Engineer: The target is TsaE, a tRNA threonylcarbamoyladenosine biosynthesis protein from Phycisphaerales.

Target sequence: MTDTFQIISTSVEQTIALGEALATCLCEGDWVTLDGELGAGKTHLIRGIAQGMGADGHAVASPTFVLMHEYEPEDLDKPLLIHIDAYRLENPRDLLNLGFEDVADESVILIEWASKVAKVLPENRLQIDLQHETDTTRQITFTGYGNINQRIADIQSATRSVAAMGSDNRE

Starting minibinder sequence: MDEIQEIVREIVLAFYESGIRIIFVKLNEENGTVKIIYRTKKGQKISIVLDLDAVKEEELEEFLKSQ

Co-folded model of the target and the binder:
């Protein structure tokens, strides 16, 4: 059974803050899959996740020529962060050849353009879909697959708190 | 040899010219990628896997400014 919910982000700053909140719910071995058009905020959300996990969010980028980033957190209690951009990958073998499998169980794995490699994605994952709503707002849909659906309420609570704060501030 | 290794040499030089300390470089000729482990200017240790066919000088320069 899957659970899903949506949040409206009103700014780049709010998208980053949503990522920071989401990071508090993520654990070693978790897979987070992200899809959305160019400019929809995938990398901003990933920057927030990285910051929330203790990595330098300013180093987060997704240039077309980098297939995979690994960020070693300063806090050894936090998992390794792996960021994969699947845009250029054509088949499951390409993903397997990136060389992250040795550390996957110790890592939070973030995949942009995850639909490109859907065949190899694990059943247990958090899917995040980002869509433009206006020039400045994005609709962000969170879907828990497999056992992640048991954690969706905590994820929703953490991210909804950020959205509520943002709405209040807009007033 | 020379084209791929020259491209990798140019990438490594771009890292050094940007003030970024490289720890490790490994070329995978079979799939045309290079793995680079480095420390950002703020000391964050990062490992990346680059697709050599996709590297463009302007995009590399912009990426390195953020590191």
């Amino acid at each position: 059974m899957t659970d899903t919910f949506q949040i409206i982000s009103t700014s780049v700053e709010q998208t980053i803050a949503l990522g920071e909140a989401l990071a508090t719910c993520l654990c070693e071995g978790d897979w987070v899959t992200l899809d959305g058009e160019l400019g929809a905020g995938k990398t901003h959300l990933i920057r927030g996740i990285a910051q929330g996990m203790g990595a330098d969010g300013h180093a987060v980028a997704s240039p077309t020529f980098v297939l995979m980033h690994e960020y070693e957190p300063e806090d050894l209690d936090k998992p390794l962060l792996i960021h994969i951009d699947a845009y250029r990958l054509e088949n499951p073998r390409d993903l397997l050849n990136l060389g992250f499998e040795d550390v996957a169980d110790e890592s939070v794995i973030l995949i942009e353009w995850a639909s490109k490699v859907a065949k190899v994605l694990p059943e247990n994952r958090l899917q995040i879909d980002l869509q433009h709503e206006t020039d400045t707002t994005r609709q962000i849909t969170f879907t828990g697959y497999g056992n992640i659906n048991q954690r969706i309420a905590d994820i929703q609570s953490a991210t909804r708190s950020v959205a509520a704060m943002g709405s209040d501030n807009r007033e | 040899m020379d084209e791929i290794q020259e491209i990798v040499r140019e990438i490594v030089l771009a890292f050094y010219e940007s003030g970024i300390r490289i720890i490790f470089v490994k070329l995978n000729e079979e799939n045309g990628t290079v793995k680079i482990i480095y420390r950002t200017k703020k000391g964050q240790k990062i490992s990346i896997v680059l697709d050599l066919d996709a590297v463009k000088e302007e995009e590399l320069e912009e990426f390195l400014k953020s590191q």

Analyst: However plausible they seem, the structures and binding effects here are computed predictions, not measurements.

Engineer: Binder S47 and V49 pair through their backbones with the target strand at L67, M68 and E70, their side chains touching E70 and M68 respectively. With S47A and V49I, would you predict a stronger or weaker binder?

Analyst: Stronger, and this mutant becomes the running best. The pairing holds, I49 still lies against target M68, and A47 sheds its packing on target E70. Binder Q44 also reaches target Y71. Isoleucine may cover the methionine better while still suiting a strand, but neither change can take sole credit.

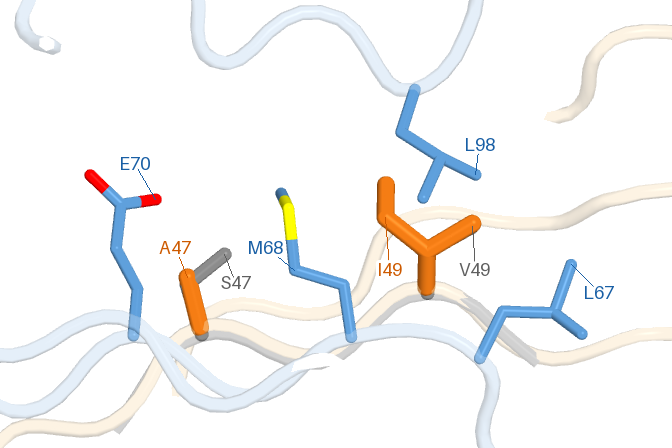
V49I and S47A, with old side chains in gray, new ones in orange, and target L67, M68, E70 and L98 in blue. The close-ups each come from a single predicted structure, whose polar contacts are dashed; only those that persist from model to model count as bonds in the text.

Engineer: Binder D53, in a loop, has no lasting target contact, while L60, in the second helix, touches target F65. Is D53N with L60W a downgrade from the running best?

Analyst: Yes, a predicted downgrade. N53 stays unengaged and W60 still meets F65, but binder E59 loses target P63 and binder F63 loses target F65. The bulky tryptophan may displace its helix neighbors.

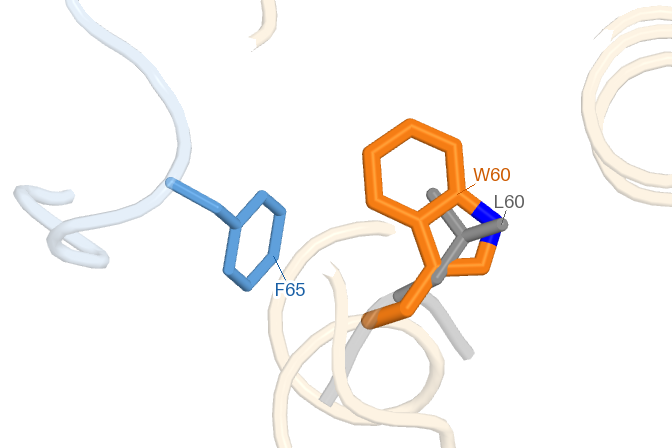
L60W beside target F65.

Engineer: Binder L50 rests on target F65. Binder E59 lies along target P63, T64 and F65, hydrogen bonding to the threonine's backbone and side chain. Do L50F and E59L enhance binding?

Analyst: No, predicted binding is greatly diminished. Both new residues touch F65, and binder I49 adds target L67, but position 59 lets go of P63 and T64. Leucine's side chain cannot form hydrogen bonds, which probably contributes, as might crowding by F50.

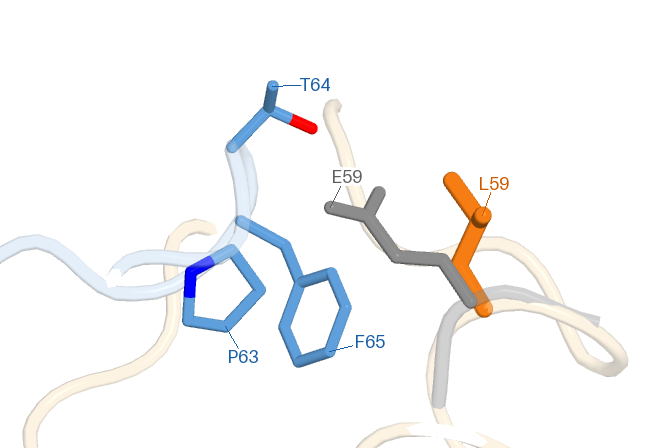
E59L with target P63, T64 and F65.

Engineer: Binder D51 pairs with the backbone of target F65, touches target L67 and forms a salt bridge with target R88. Binder V55 also touches F65. Suppose D51E and V55A are present. Is this a poorer binder?

Analyst: Yes, a much poorer one in the model. Both positions keep their partners, yet binder E59 loses target P63 and its hydrogen bonds to target T64. A longer acid or a smaller loop residue may shift the helix that follows.

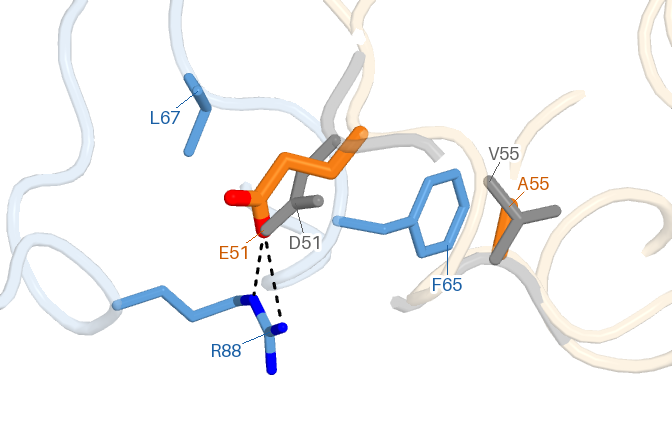
D51E and V55A with target F65, L67 and R88.

Engineer: Binder A47 pairs with target E70, and binder I48 sits against target V66 and H69. With A47N and I48P, would the binder hold on more firmly?

Analyst: No, it is expected to hold far less firmly. N47 adds a hydrogen bond and packing with E70, while P48 keeps V66 but loses H69. Proline lacks a backbone amide hydrogen and fits strands poorly, making it the likelier culprit.

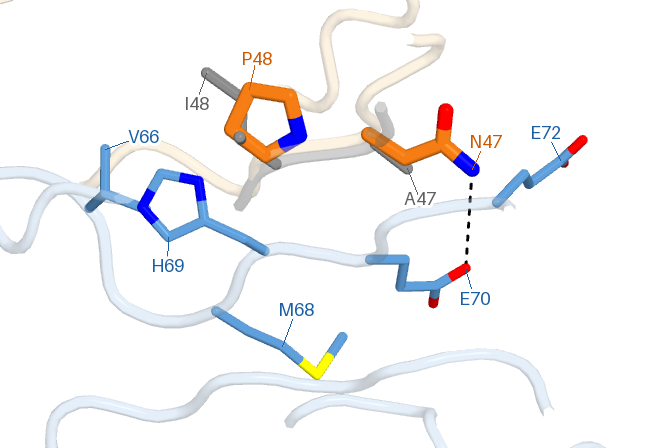
A47N and I48P with target V66, M68, H69, E70 and E72.

Engineer: Binder L50 and L60 both press against target F65. Is binding better after L50Y and L60I, or not?

Analyst: It is predicted to be far worse. Both replacements still touch F65, but binder E59 again loses target P63 and its hydrogen bonds to target T64. Reshaping the cluster around the phenylalanine may pull the glutamate out of position.

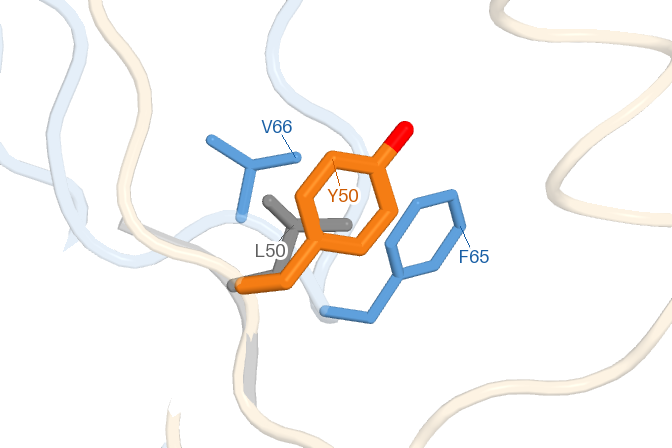
L50Y beside target F65 and V66.

Engineer: Binder K45 meets target E72 through backbone pairing, packing and a salt bridge. Binder I49 pairs with target L67 and M68 and rests on the latter. Would K45A and I49L make a stronger or weaker binder?

Analyst: Neither; the prediction is comparable, so the running best stands. A45 gives up only the salt bridge, while L49 extends its packing to target L67 and L98. Either the bridge matters little or the changes offset each other.

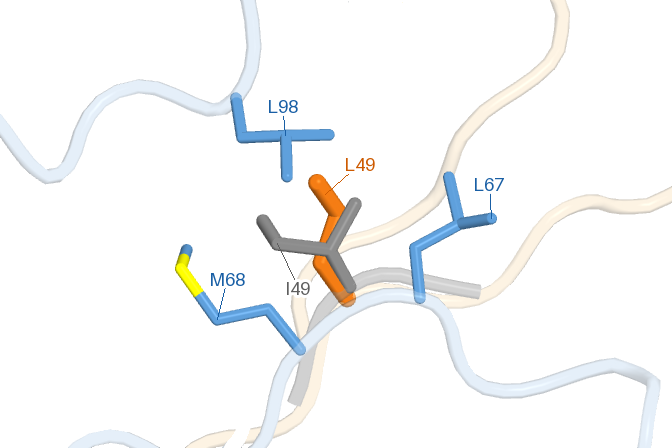
I49L with target L67, M68 and L98.

Engineer: Binder A54 touches target F65 and R88, and binder E59 hydrogen bonds to target T64. Should A54R with E59K count as a downgrade?

Analyst: Yes, the model makes it a downgrade. R54 keeps both partners but brings positive charge near R88, whose salt bridge with binder D51 disappears. K59 touches only F65. Charge repulsion and the lost T64 bonds could each hurt, even though binder I49 gains target L98.

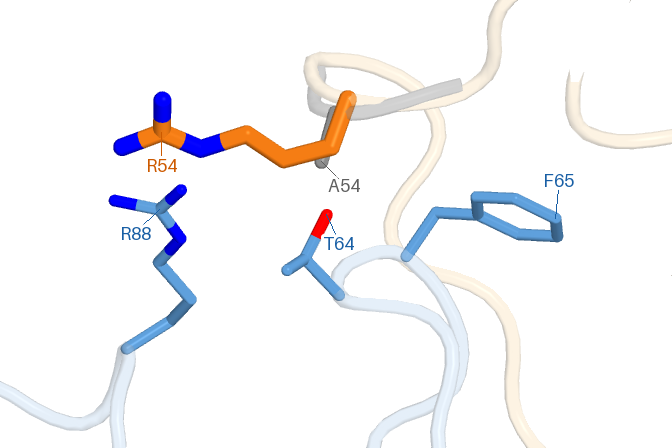
A54R with target T64, F65 and R88.

Engineer: Binder K42 forms a salt bridge with target D56. Binder Q44 touches target A55, D56 and Y71 and hydrogen bonds to the target backbone at D56 and E72. Is binding enhanced by K42R and Q44F?

Analyst: Yes, predicted binding is enhanced, and both changes join the running best. R42 keeps the bridge and lies against target D56 and H58. F44 covers A55 and D56, giving up Y71 and the hydrogen bonds. Binder T40 now touches and hydrogen bonds to D56, and binder Q67 settles against target A59. Together, the changes seem to enclose this target loop more snugly.

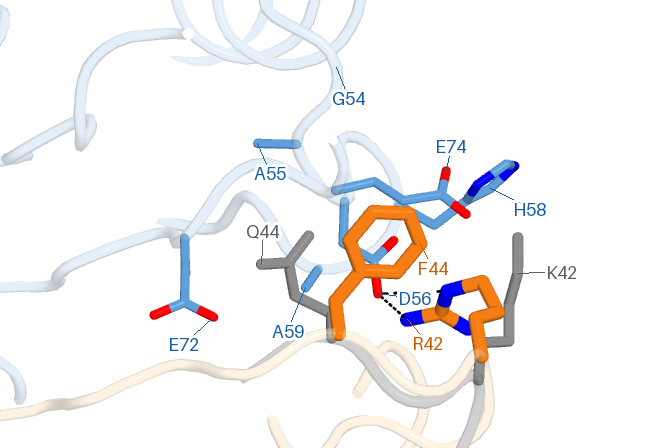
Q44F and K42R with target residues including A55, D56, H58 and E72.

Engineer: Binder K45 now pairs with and rests on target E72, and binder I46 touches target Y71. Suppose K45R and I46V are present. Does the binder become poorer?

Analyst: Yes, much poorer, by prediction. R45 pairs with target E70 instead, hydrogen bonds to the backbone of target G99 and forms a salt bridge with target D102. V46 moves to target H69. The strand appears to slip by two residues, and its new contacts apparently cannot compensate.

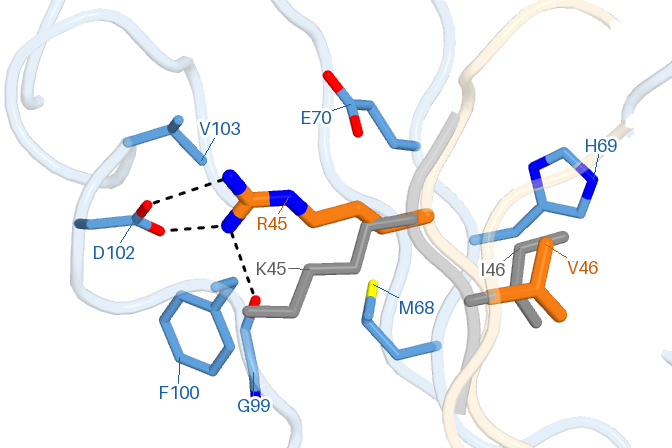
K45R and I46V near target H69, E70, G99 and D102, with the old binder overlaid on the new pose.

Engineer: Binder I46 lies on target Y71, while the terminal Q67 touches target A59 and bonds to its backbone. Would an I46W, Q67W mutant grip more firmly?

Analyst: No, its modelled grip is far weaker. W46 spreads over target D56, A59, H69, Y71 and E72, and W67 touches A59 and H69 without the old hydrogen bond. Other contacts appear, including a salt bridge from binder R42 to target E74, but binder T40 leaves D56 and R42 stops packing there. The large rings may disrupt the fit around that aspartate.

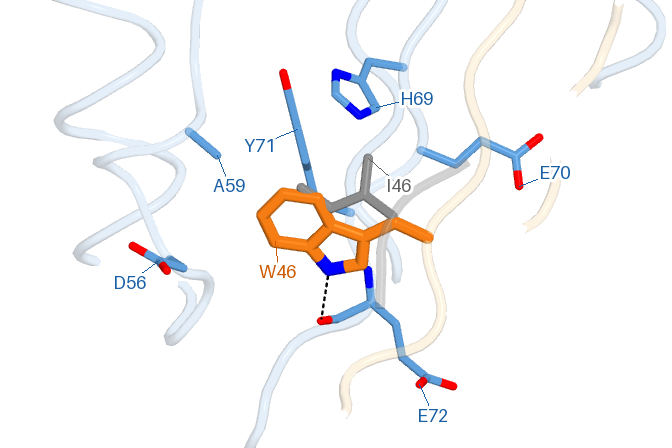
I46W with target D56, A59, H69, E70, Y71 and E72.

Engineer: Binder I46 contacts target Y71, and binder L50 contacts target F65 and V66. Is binding better after I46V and L50I?

Analyst: Not better; it is predicted to be about unchanged. V46 keeps Y71, I50 keeps only F65, and binder K35 gains a salt bridge with target E70. Valine is tolerated here, suggesting that the earlier strand slip stems from K45R or from that combination.

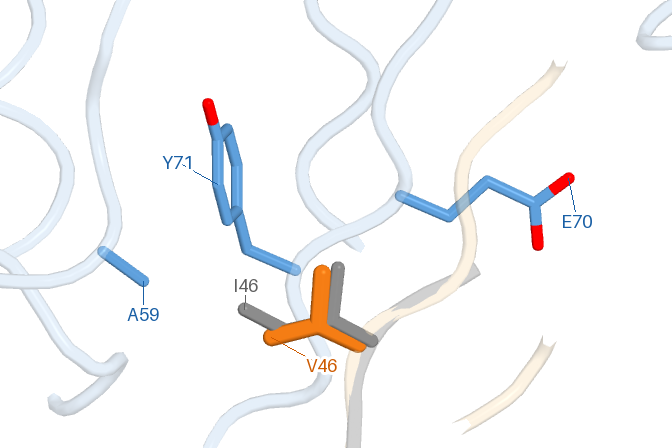
I46V with target A59, E70 and Y71.

Engineer: Binder F44 covers target A55 and D56, and binder E59 spans target P63 to F65. Would you call the F44I, E59T mutant stronger or weaker?

Analyst: Far weaker, as computed. I44 loses A55, binder T40 leaves D56, and binder R42 no longer packs there. T59 reaches only F65, probably being too short to bond with target T64. Both ends of the interface seem to loosen.

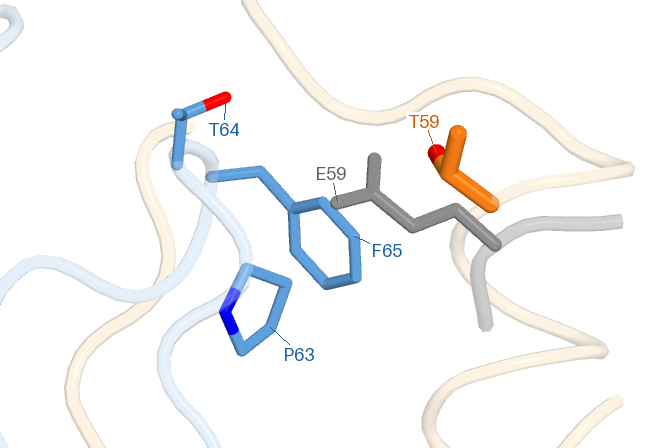
E59T with target P63, T64 and F65.

Engineer: Binder R42 lies against target D56 and H58, with a salt bridge to the aspartate, while binder E59 holds target T64. Is R42K with E59F a step down?

Analyst: Yes, a predicted step down. K42 only grazes those partners, binder T40 loses its packing on D56, and F59 touches just target F65. As with the other replacements at 59, the missing T64 hydrogen bonds are a plausible cost.

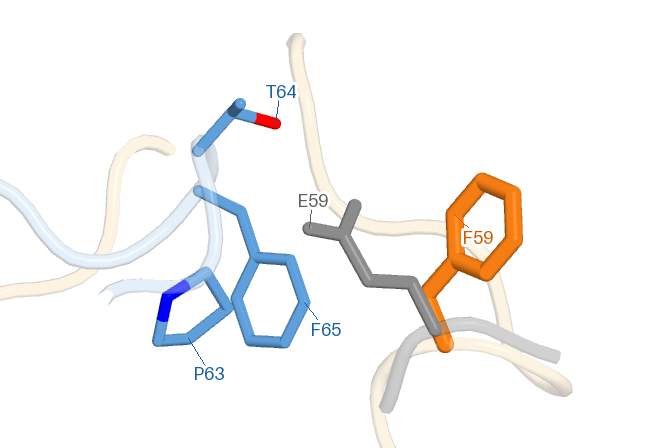
E59F with target P63, T64 and F65.

Engineer: In the running best, A47 pairs with and touches target E70, while binder S66 only brushes target H58 and A59. Do A47S and S66L enhance binding?

Analyst: No, predicted binding is essentially unaltered. S47 keeps the pairing without the packing, and L66 merely skims target H58 through A61, probably burying too little surface to matter.

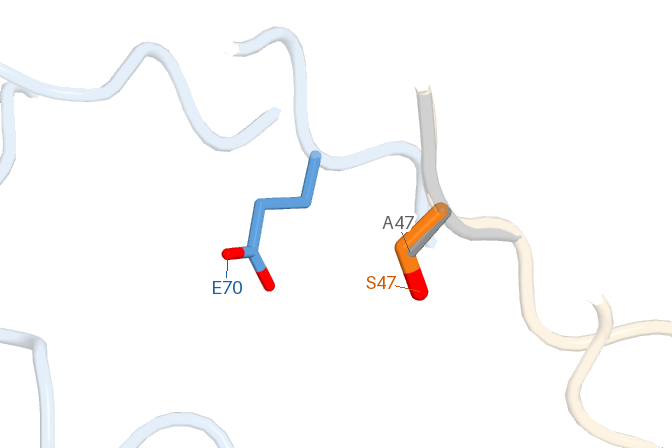
A47S beside target E70.

Engineer: Binder F44 sits on target A55 and D56, and binder I48 on target V66 and H69. With F44Y and I48V, would the binder hold more firmly?

Analyst: No, about as firmly as before in the model. Both keep their partners, and binder K35 forms a salt bridge with target E70. Retaining an aromatic ring and a branched hydrophobic residue probably preserves the fit.

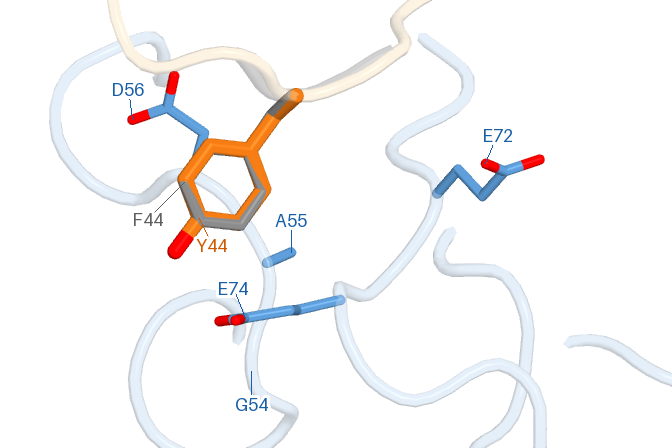
F44Y with target G54, A55, D56, E72 and E74.

Engineer: The side chains of binder I46 and I49 meet target Y71 and M68 respectively. Is binding better after I46L and I49M, or not?

Analyst: Not better; the prediction is much the same. The old contacts persist, M49 reaches target L98, and binder K35 again bridges to target E70. Both positions seem to accept several hydrophobic shapes.

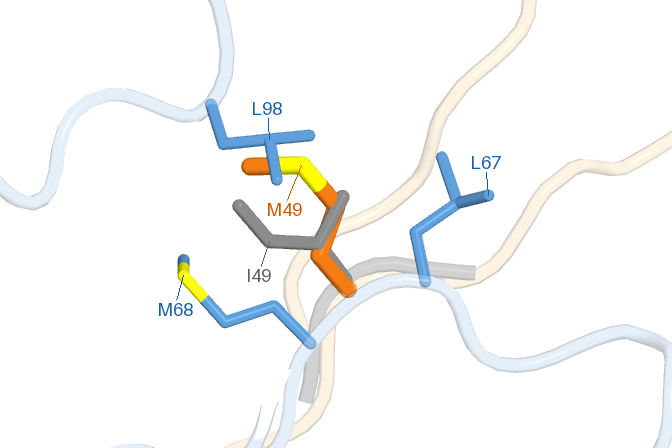
I49M with target L67, M68 and L98.

Engineer: Binder A47 pairs with target E70, and binder I49 with target L67 and M68. Suppose the changes are A47S and I49F. Is the binder poorer?

Analyst: No, it is predicted to be about as good, and the running best stays. Pairing and packing are both retained. Backbone hydrogen bonds may do much of the work here, leaving some freedom in the side chains.

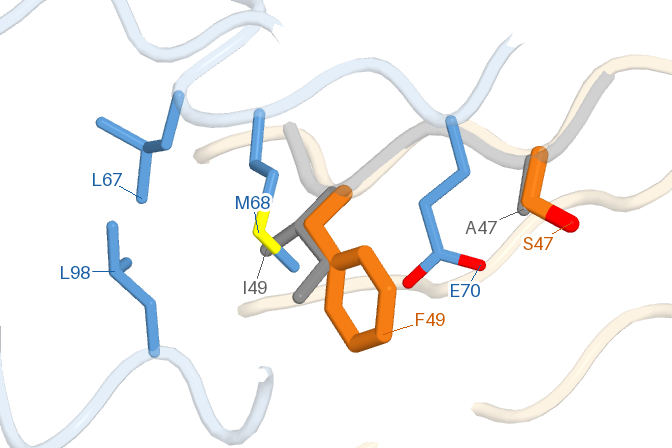
I49F and A47S with target L67, M68, E70 and L98.

Engineer: Binder L50 touches target F65 and V66, and binder F63 nestles among target A61, P63, F65 and H69. Would L50R and F63R give a stronger or weaker binder?

Analyst: A far weaker one is predicted. No reliable bound arrangement emerges, so there are no new contacts to interpret. Putting two positive charges into a hydrophobic cluster is the likely problem.

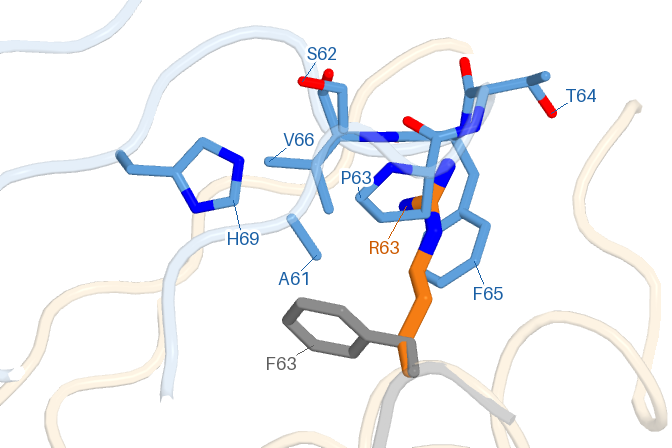
F63R near target A61, P63, F65 and H69, with the mutant overlaid on the earlier design's pose.

Engineer: Which design is best overall?

Analyst: The one carrying K42R, Q44F, S47A and V49I. It is predicted to bind far better than the start, with a confidently modelled interface.

Final sequence: MDEIQEIVREIVLAFYESGIRIIFVKLNEENGTVKIIYRTKRGFKIAIILDLDAVKEEELEEFLKSQ

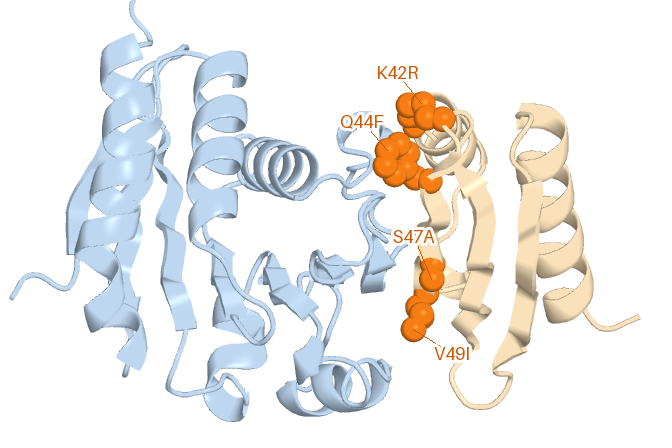
The final complex, with the target in pale blue, the binder in pale orange and side chains that differ from the start as orange spheres.

Engineer: What does this target want from a binder?

Analyst: The predictions favor a binder strand, residues 45 to 51, paired in register with target F65 to E72. Since the changes come in pairs, preferences at single positions are inferences. Medium hydrophobic side chains suit binder 46 and 48, alanine or serine suits 47, and 49 accepts isoleucine, leucine, methionine or phenylalanine.

At one end, they favor surrounding target F65 with binder L50, A54, V55, L60 and F63, while binder D51 bridges to target R88 and binder E59 hydrogen bonds to target T64. Every mutant that loses those T64 bonds fares worse. At the other end, they favor binder T40, arginine at 42 and an aromatic ring at 44 around target D56.

They argue against proline in the strand, tryptophans that crowd their neighbors, aromatic or charged residues at binder 50, and positive charge beside target R88 or F65. Extra contacts are not expected to help when they come at the cost of the strand's register or the fit at either end.